# Editing a nanobody against caspase recruitment domain family member 18

A surface that mixes opposite charges with nonpolar patches poses a hard chemical problem: a side chain that attracts one residue may repel its neighbour, and any buried polar group needs a partner to replace water. The helical site on caspase recruitment domain family member 18, from Boreoeutheria, was such a surface.

Target sequence: MADKTLRKKRNLFIHSVGEGTINALLDDLLEDGVISQEEMYKVRYENSTVMDKARVLIDFVIGKGPRASQKFIKHLCEEDPELAWKLCLHL

Starting nanobody: QVQLVESGGGLVQAGGSLRLSCAASGSISNILLTGWYRQAPGKQRELVATISRRGRTFYADSVKGRFTISRDNAKNTVYLQMNSLKPEDTAVYYCRHDSVDDESYYSYWGQGTQVTVSS

The two are predicted to dock like this:
Amino acid sequence: MADKTLRKKRNLFIHSVGEGTINALLDDLLEDGVISQEEMYKVRYENSTVMDKARVLIDFVIGKGPRASQKFIKHLCEEDPELAWKLCLHL
Amino acid sequence: QVQLVESGGGLVQAGGSLRLSCAASGSISNILLTGWYRQAPGKQRELVATISRRGRTFYADSVKGRFTISRDNAKNTVYLQMNSLKPEDTAVYYCRHDSVDDESYYSYWGQGTQVTVSS
């Protein structure tokens, strides 16, 4: 299941992702309705480090279930193919 | 079920060119990422190039400027054009497709095609 896949990759994502990719994912997920404006603002403005932003974001998505997690994975593959490849090495 | 078939490998002189093909059979809906990997004897498998569903590409530094990944959706085929080949490009080249359905993430691999670059 896509949310279980993200849970397995959670730590690697948090330690590998850049702020540019996080901002692109936030825009994509907001447009898709996966996250709310409030959730986007929490990730972007209520977390000071890139790793904390990544942690809050991926945990929001995992908590929303497999559909939301699928959309996250699709956007990540489009926005950051290098990171997506790195995460897929462990499958 | 998806099967991937690589072709286009062979023996080539340094400075030459080869074009690898990766044809997919069966249903390939929801392909997110396709990549070419290579493994030389005694070395770990390494990423060579990837192409996303929308066409965004990534290349390893060792091949940037010499290799080009492309896709023909009508033929369900991904290509790796390999120019200015060097002996260090000698390896088995593997095609990989990553996909997701509603609940599962899948990776599909081809059996590999040998590329040998002689000096």

Every structure and effect on binding described here came from computation, not experiment. Numbering is sequential along each chain, not by an antibody scheme. Each step edited the parent sequence, meaning the best nanobody so far.

## Step 1: L33Y+Y105L

Binder Leu33, in CDR1, lay against target Pro81 and Ala84, while Tyr105, in CDR3, met target Ile73, Cys88 and Leu91. Due to L33Y+Y105L, the predicted interaction was undermined. No reliable pose emerged to show which edit was responsible.

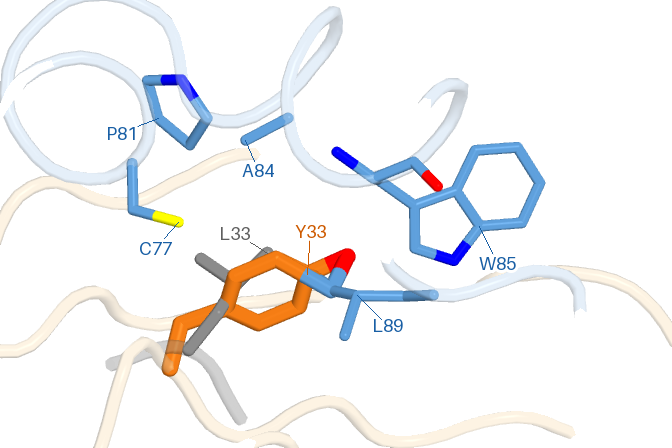
L33Y near target Pro81 and Ala84, with the old side chain gray, the new one orange and target residues blue. These views use one predicted model apiece and draw its polar contacts as dashes; the text goes by what most predictions agree on, which may be fewer bonds.

## Step 2: L33F+F58Y+D98N

Binder Leu33 touched target Pro81 and Ala84, CDR2's Phe58 rested on target Glu82, and CDR3's Asp98 grazed target Cys88. If these edits were made, the nanobody was expected to bind worse. Its placement was too uncertain to suggest why.

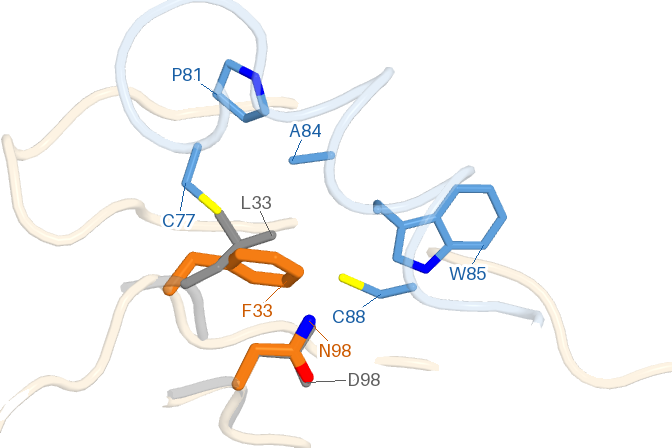
L33F and D98N, overlaid on the parent pose, near target Pro81, Ala84 and Cys88.

## Step 3: S52V+F58D+D102N

In CDR2, Ser52 hydrogen-bonded to target Glu78 and Phe58 met target Glu82; CDR3's Asp102 brushed target Arg67 and Gln70. With these edits in place, the modelled nanobody plausibly bound worse. New contacts were unresolved, but valine lacks serine's hydroxyl, and aspartate might have repelled target Glu82.

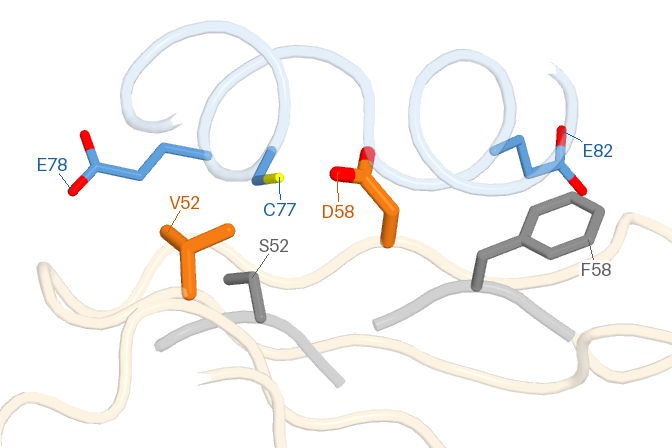
S52V and F58D near target Glu78 and Glu82.

## Step 4: R56Y

CDR2's Arg56 formed a salt bridge with target Glu79, hydrogen-bonded to its backbone and touched target Pro81. For the R56Y variant, predicted binding strength shrank. No dependable pose emerged, though a rigid ring may have been unable to reproduce the backbone bond.

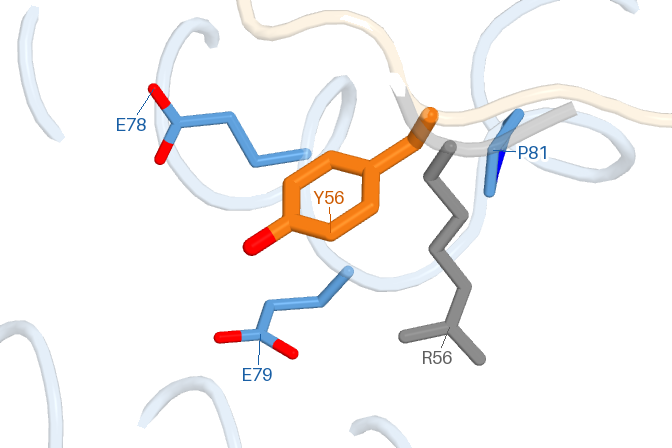
R56Y near target Glu78, Glu79 and Pro81.

## Step 5: L32Y+F58I+E103V

CDR1's Leu32 lay against target Lys74 and Cys77, and binder Phe58 against target Glu82. CDR3's Glu103 paired backbones with target Met1 and Ala2 and touched target Pro66. These edits undermined the computed interaction. The geometry was uncertain, and their effects could not be separated.

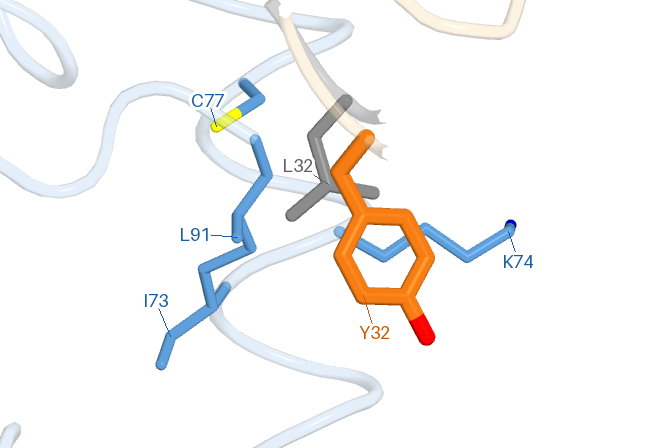
L32Y near target Ile73, Lys74 and Cys77.

## Step 6: L32I+D102K

Binder Leu32 contacted target Lys74 and Cys77, while binder Asp102 skimmed target Arg67 and Gln70. If both were replaced, weaker binding was predicted. The pose was unsettled, so repulsion between the new lysine and target Arg67 remained a conjecture.

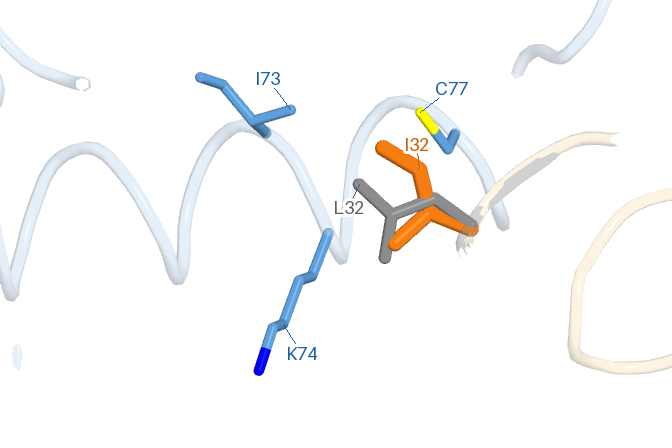
L32I, overlaid on the parent pose, near target Lys74 and Cys77.

## Step 7: V100H

CDR3's Val100 nestled against target Gln70 and Lys74. With V100H in place, the modelled nanobody plausibly bound worse. It could not be placed reliably; perhaps the larger, more polar histidine fitted poorly.

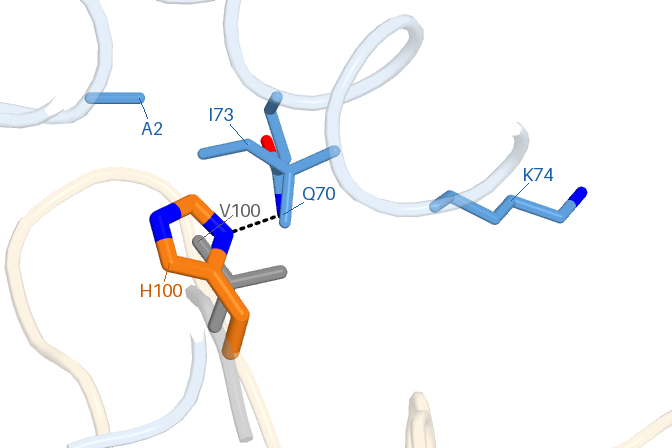
V100H near target Gln70, Ile73 and Lys74.

## Step 8: D102Y

Binder Asp102 made only glancing contact with target Arg67 and Gln70. For the D102Y variant, computed binding strength shrank, and the starting nanobody remained the parent sequence. No clear pose explained this, although a weak attraction to target Arg67 may have been lost.

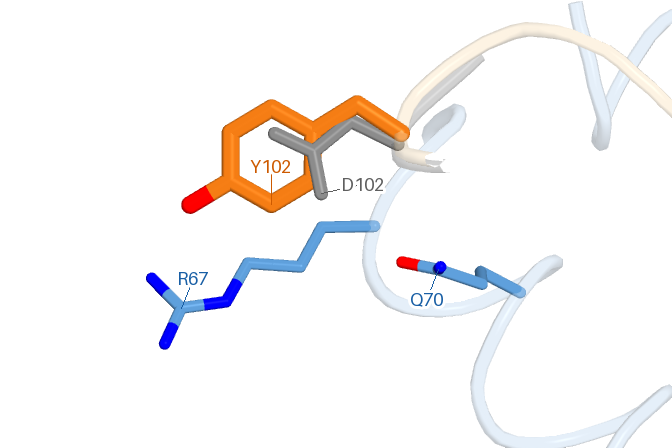
D102Y near target Arg67 and Gln70.

## Step 9: L32Y+R54K+R56N

Binder Leu32 touched target Lys74 and Cys77. In CDR2, the backbone of Arg54 hydrogen-bonded to target Glu78, and Arg56 paired with target Glu79. Due to these edits, the predicted interaction was reinforced, and all three entered the parent sequence.

Binder Tyr32 now lay against target Lys74 and Glu78, and binder Lys54 formed salt bridges with target Asp28 and Glu79. Binder Asn56 hydrogen-bonded to the backbone of target Glu78 and Glu79 and touched target Pro81. Lysine apparently took over the charge pairing while the short amide satisfied the backbone, but no edit could be credited alone.

The pose also shifted. Binder Ser52 reached the backbone of target Glu78, and binder Phe58 gained target Pro81 and Trp85. Binder Leu33 left target Pro81, and framework Tyr37 lost its hydrogen bond and packing with target Trp85.

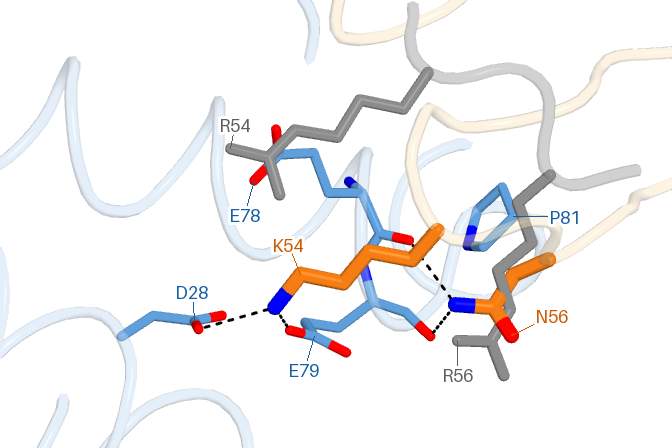
R56N and R54K near target Asp28, Glu78, Glu79 and Pro81.

## Step 10: Y32R+L33F

Binder Tyr32 rested on target Lys74 and Glu78, while binder Leu33 grazed target Cys77. If these edits were made, the nanobody was expected to bind far worse. No trustworthy pose resulted, but arginine may have been repelled by target Lys74.

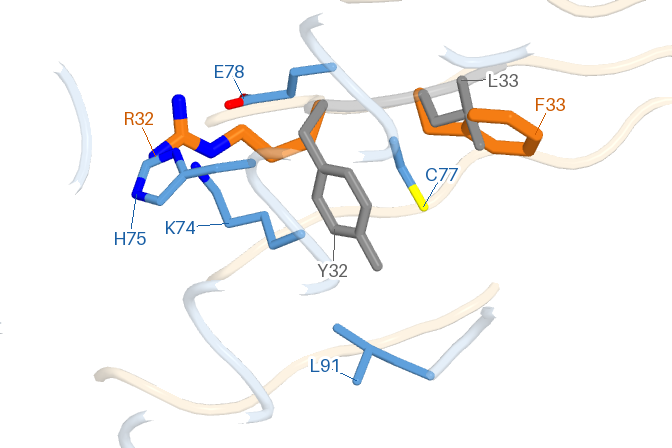
Y32R and L33F, overlaid on the parent pose, near target Lys74, Cys77 and Glu78.

## Step 11: Y105T

Binder Tyr105 now lay across target Gln70, Lys74 and Leu91. With Y105T in place, the modelled nanobody plausibly bound far worse. Its contacts were unresolved, but threonine was probably too short to cover the surface spanned by the ring.

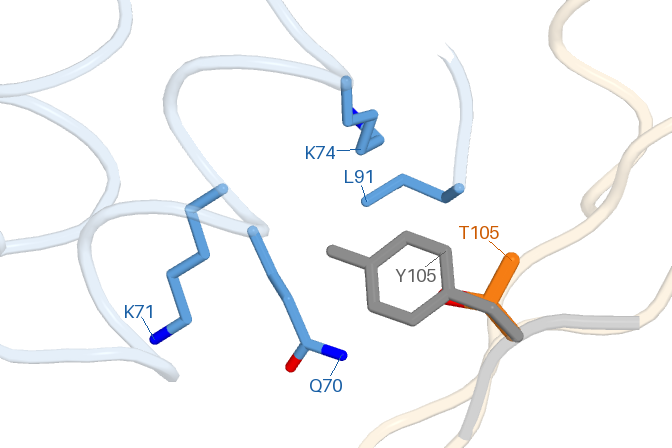
Y105T, overlaid on the parent pose, near target Gln70, Lys74 and Leu91.

## Step 12: S52D+F58Y+Y105D

Binder Ser52 bonded to the backbone of target Glu78, binder Phe58 covered target Pro81, Glu82 and Trp85, and binder Tyr105 spanned target Gln70, Lys74 and Leu91. For this variant, predicted binding strength shrank sharply. Without a reliable pose, the likely suspects were the lost ring at position 105 and a new negative charge beside target Glu78.

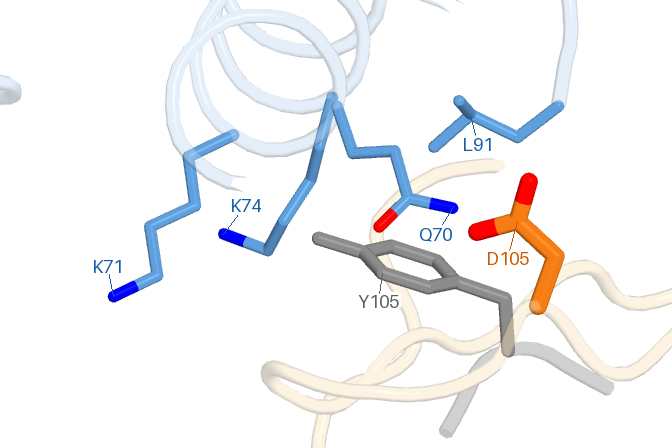
Y105D, overlaid on the parent pose, near target Gln70, Lys74 and Leu91.

## Step 13: Y32K+R53N

Binder Tyr32 contacted target Lys74 and Glu78. CDR2's Arg53 formed a salt bridge with that glutamate but sat near the lysine's like charge. Due to Y32K+R53N, the computed interaction was severely undermined. The pose was uncertain; as in step 10, trading the ring for a cation may have hurt.

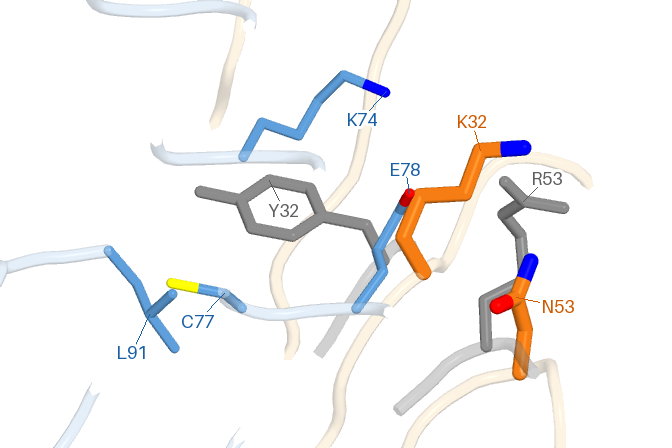
Y32K and R53N near target Lys74 and Glu78.

## Step 14: S52H+R53L+Y105G

Binder Ser52 and Arg53 both engaged target Glu78, while binder Tyr105 covered target Gln70, Lys74 and Leu91. If all three were replaced, far weaker binding was predicted. No firm placement emerged, though losing the tyrosine might have sufficed, given step 11.

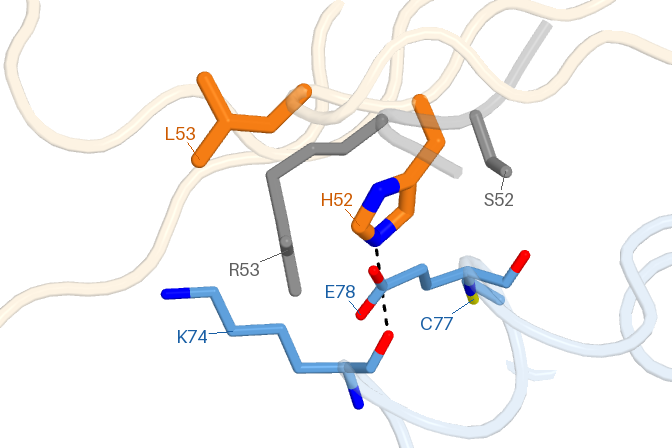
S52H and R53L near target Lys74, Cys77 and Glu78.

## Step 15: L33V+N56S+F58I

Binder Leu33 brushed target Cys77, binder Asn56 held the backbone of target Glu78 and Glu79, and binder Phe58 covered target Pro81, Glu82 and Trp85. With these edits in place, the modelled nanobody plausibly bound far worse. New contacts were unclear, but the missing amide or ring could have been responsible.

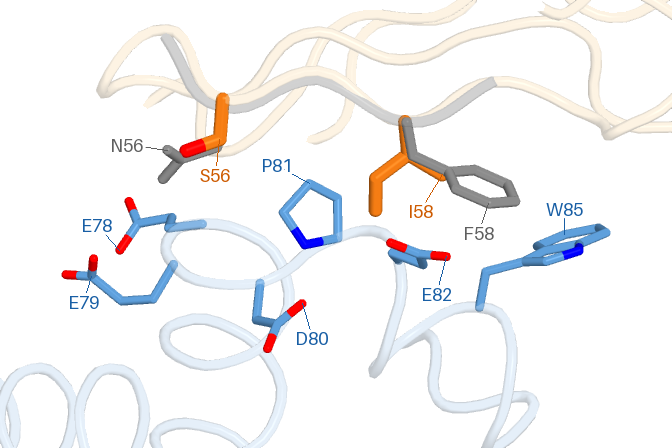
F58I and N56S, overlaid on the parent pose, near target Glu79, Pro81 and Trp85.

## Step 16: R53S

Binder Arg53 paired with target Glu78 while lying close to target Lys74. For the R53S variant, predicted binding strength grew greatly, and the edit joined the parent sequence.

Binder Ser53 hydrogen-bonded to target Glu78, probably keeping a polar partner there while relieving repulsion from target Lys74. A salt bridge can thus cost more than it returns. Asparagine and leucine had also removed this charge, but their companion edits may have masked any benefit.

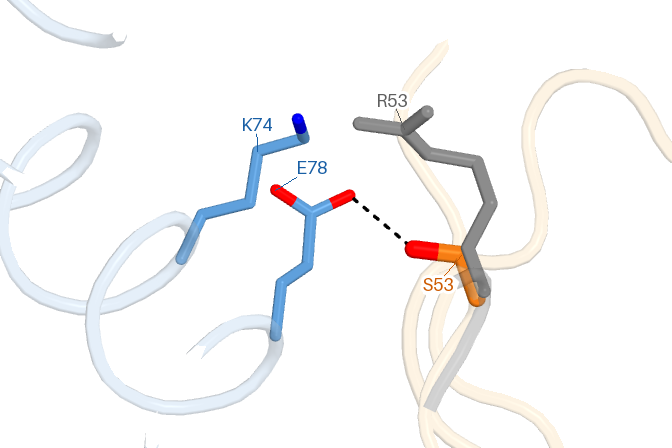
R53S near target Lys74 and Glu78.

## Step 17: F58N

Binder Phe58 lay over target Pro81, Glu82 and Trp85. Due to F58N, the predicted interaction was severely undermined, and the edit was dropped. Asparagine touched the same residues, and binder Asp98 gained contact with target Leu91. The contacts alone therefore did not explain the loss; a small polar amide presumably suited the proline and tryptophan rings less well.

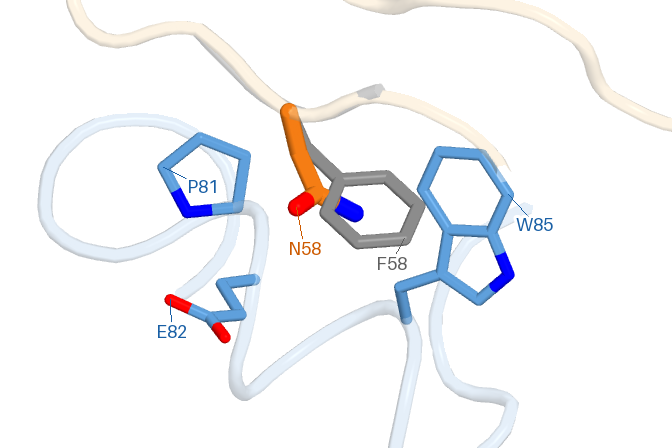
F58N near target Pro81, Glu82 and Trp85.

## Step 18: T57I+S107D

CDR2's Thr57 grazed target Pro81, and CDR3's Ser107 had no persistent target contact. If these edits were made, the nanobody was expected to bind better, and both were kept.

Binder Ile57 still only grazed the proline, and binder Asp107 found no steady partner. Binder Tyr105 picked up contact with target Leu91, also seen in earlier models, while binder Glu103 lost a salt bridge to target Lys71. These changes did not clearly explain the gain.

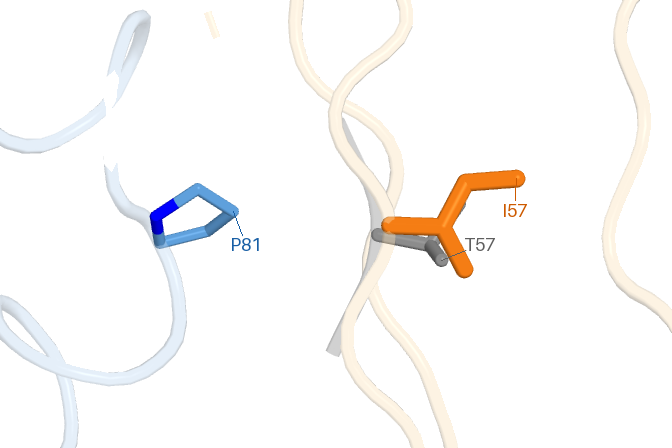
T57I near target Pro81.

## The final design: L32Y+R53S+R54K+R56N+T57I+S107D

The best design combined steps 9, 16 and 18. It had a confidently modelled interface and was predicted to bind far better than the starting nanobody.

Final sequence: QVQLVESGGGLVQAGGSLRLSCAASGSISNIYLTGWYRQAPGKQRELVATISSKGNIFYADSVKGRFTISRDNAKNTVYLQMNSLKPEDTAVYYCRHDSVDDESYYDYWGQGTQVTVSS

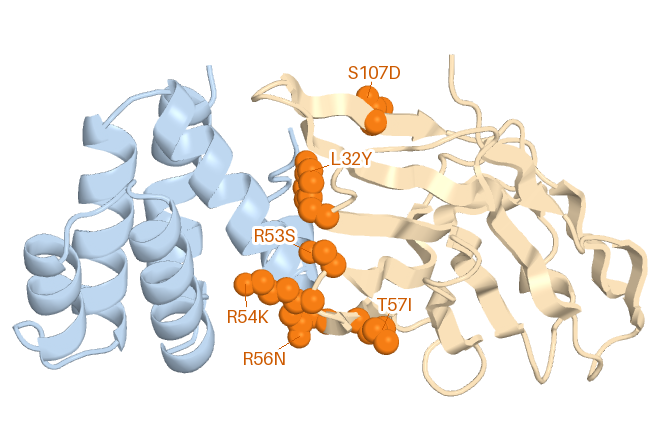
The final complex, with the target pale blue, the binder pale orange and side chains that differ from the start as orange spheres.

## What this target wanted from a binder

Around target Glu78 and Glu79, the predictions favored short hydrogen-bonding side chains in CDR2, namely Ser52, Ser53 and Asn56. Positive charge appeared to suit binder position 54, where lysine reached target Asp28 and Glu79.

They also favored aromatic cover: binder Phe58 over target Pro81, Glu82 and Trp85, and binder Tyr105 over target Gln70, Lys74 and Leu91. Binder Tyr32 covered target Lys74, Cys77 and Glu78, though it was never tested alone. Nearby, binder Val100 met target Lys74, framework Leu47 met target Trp85, and binder Glu103 paired with target Arg67.

The predictions disfavored small polar replacements at binder positions 58 and 105, histidine at 100, and tyrosine at 56 or 102. They also argued against positive charge near target Lys74, most clearly at binder position 53 and possibly at 32.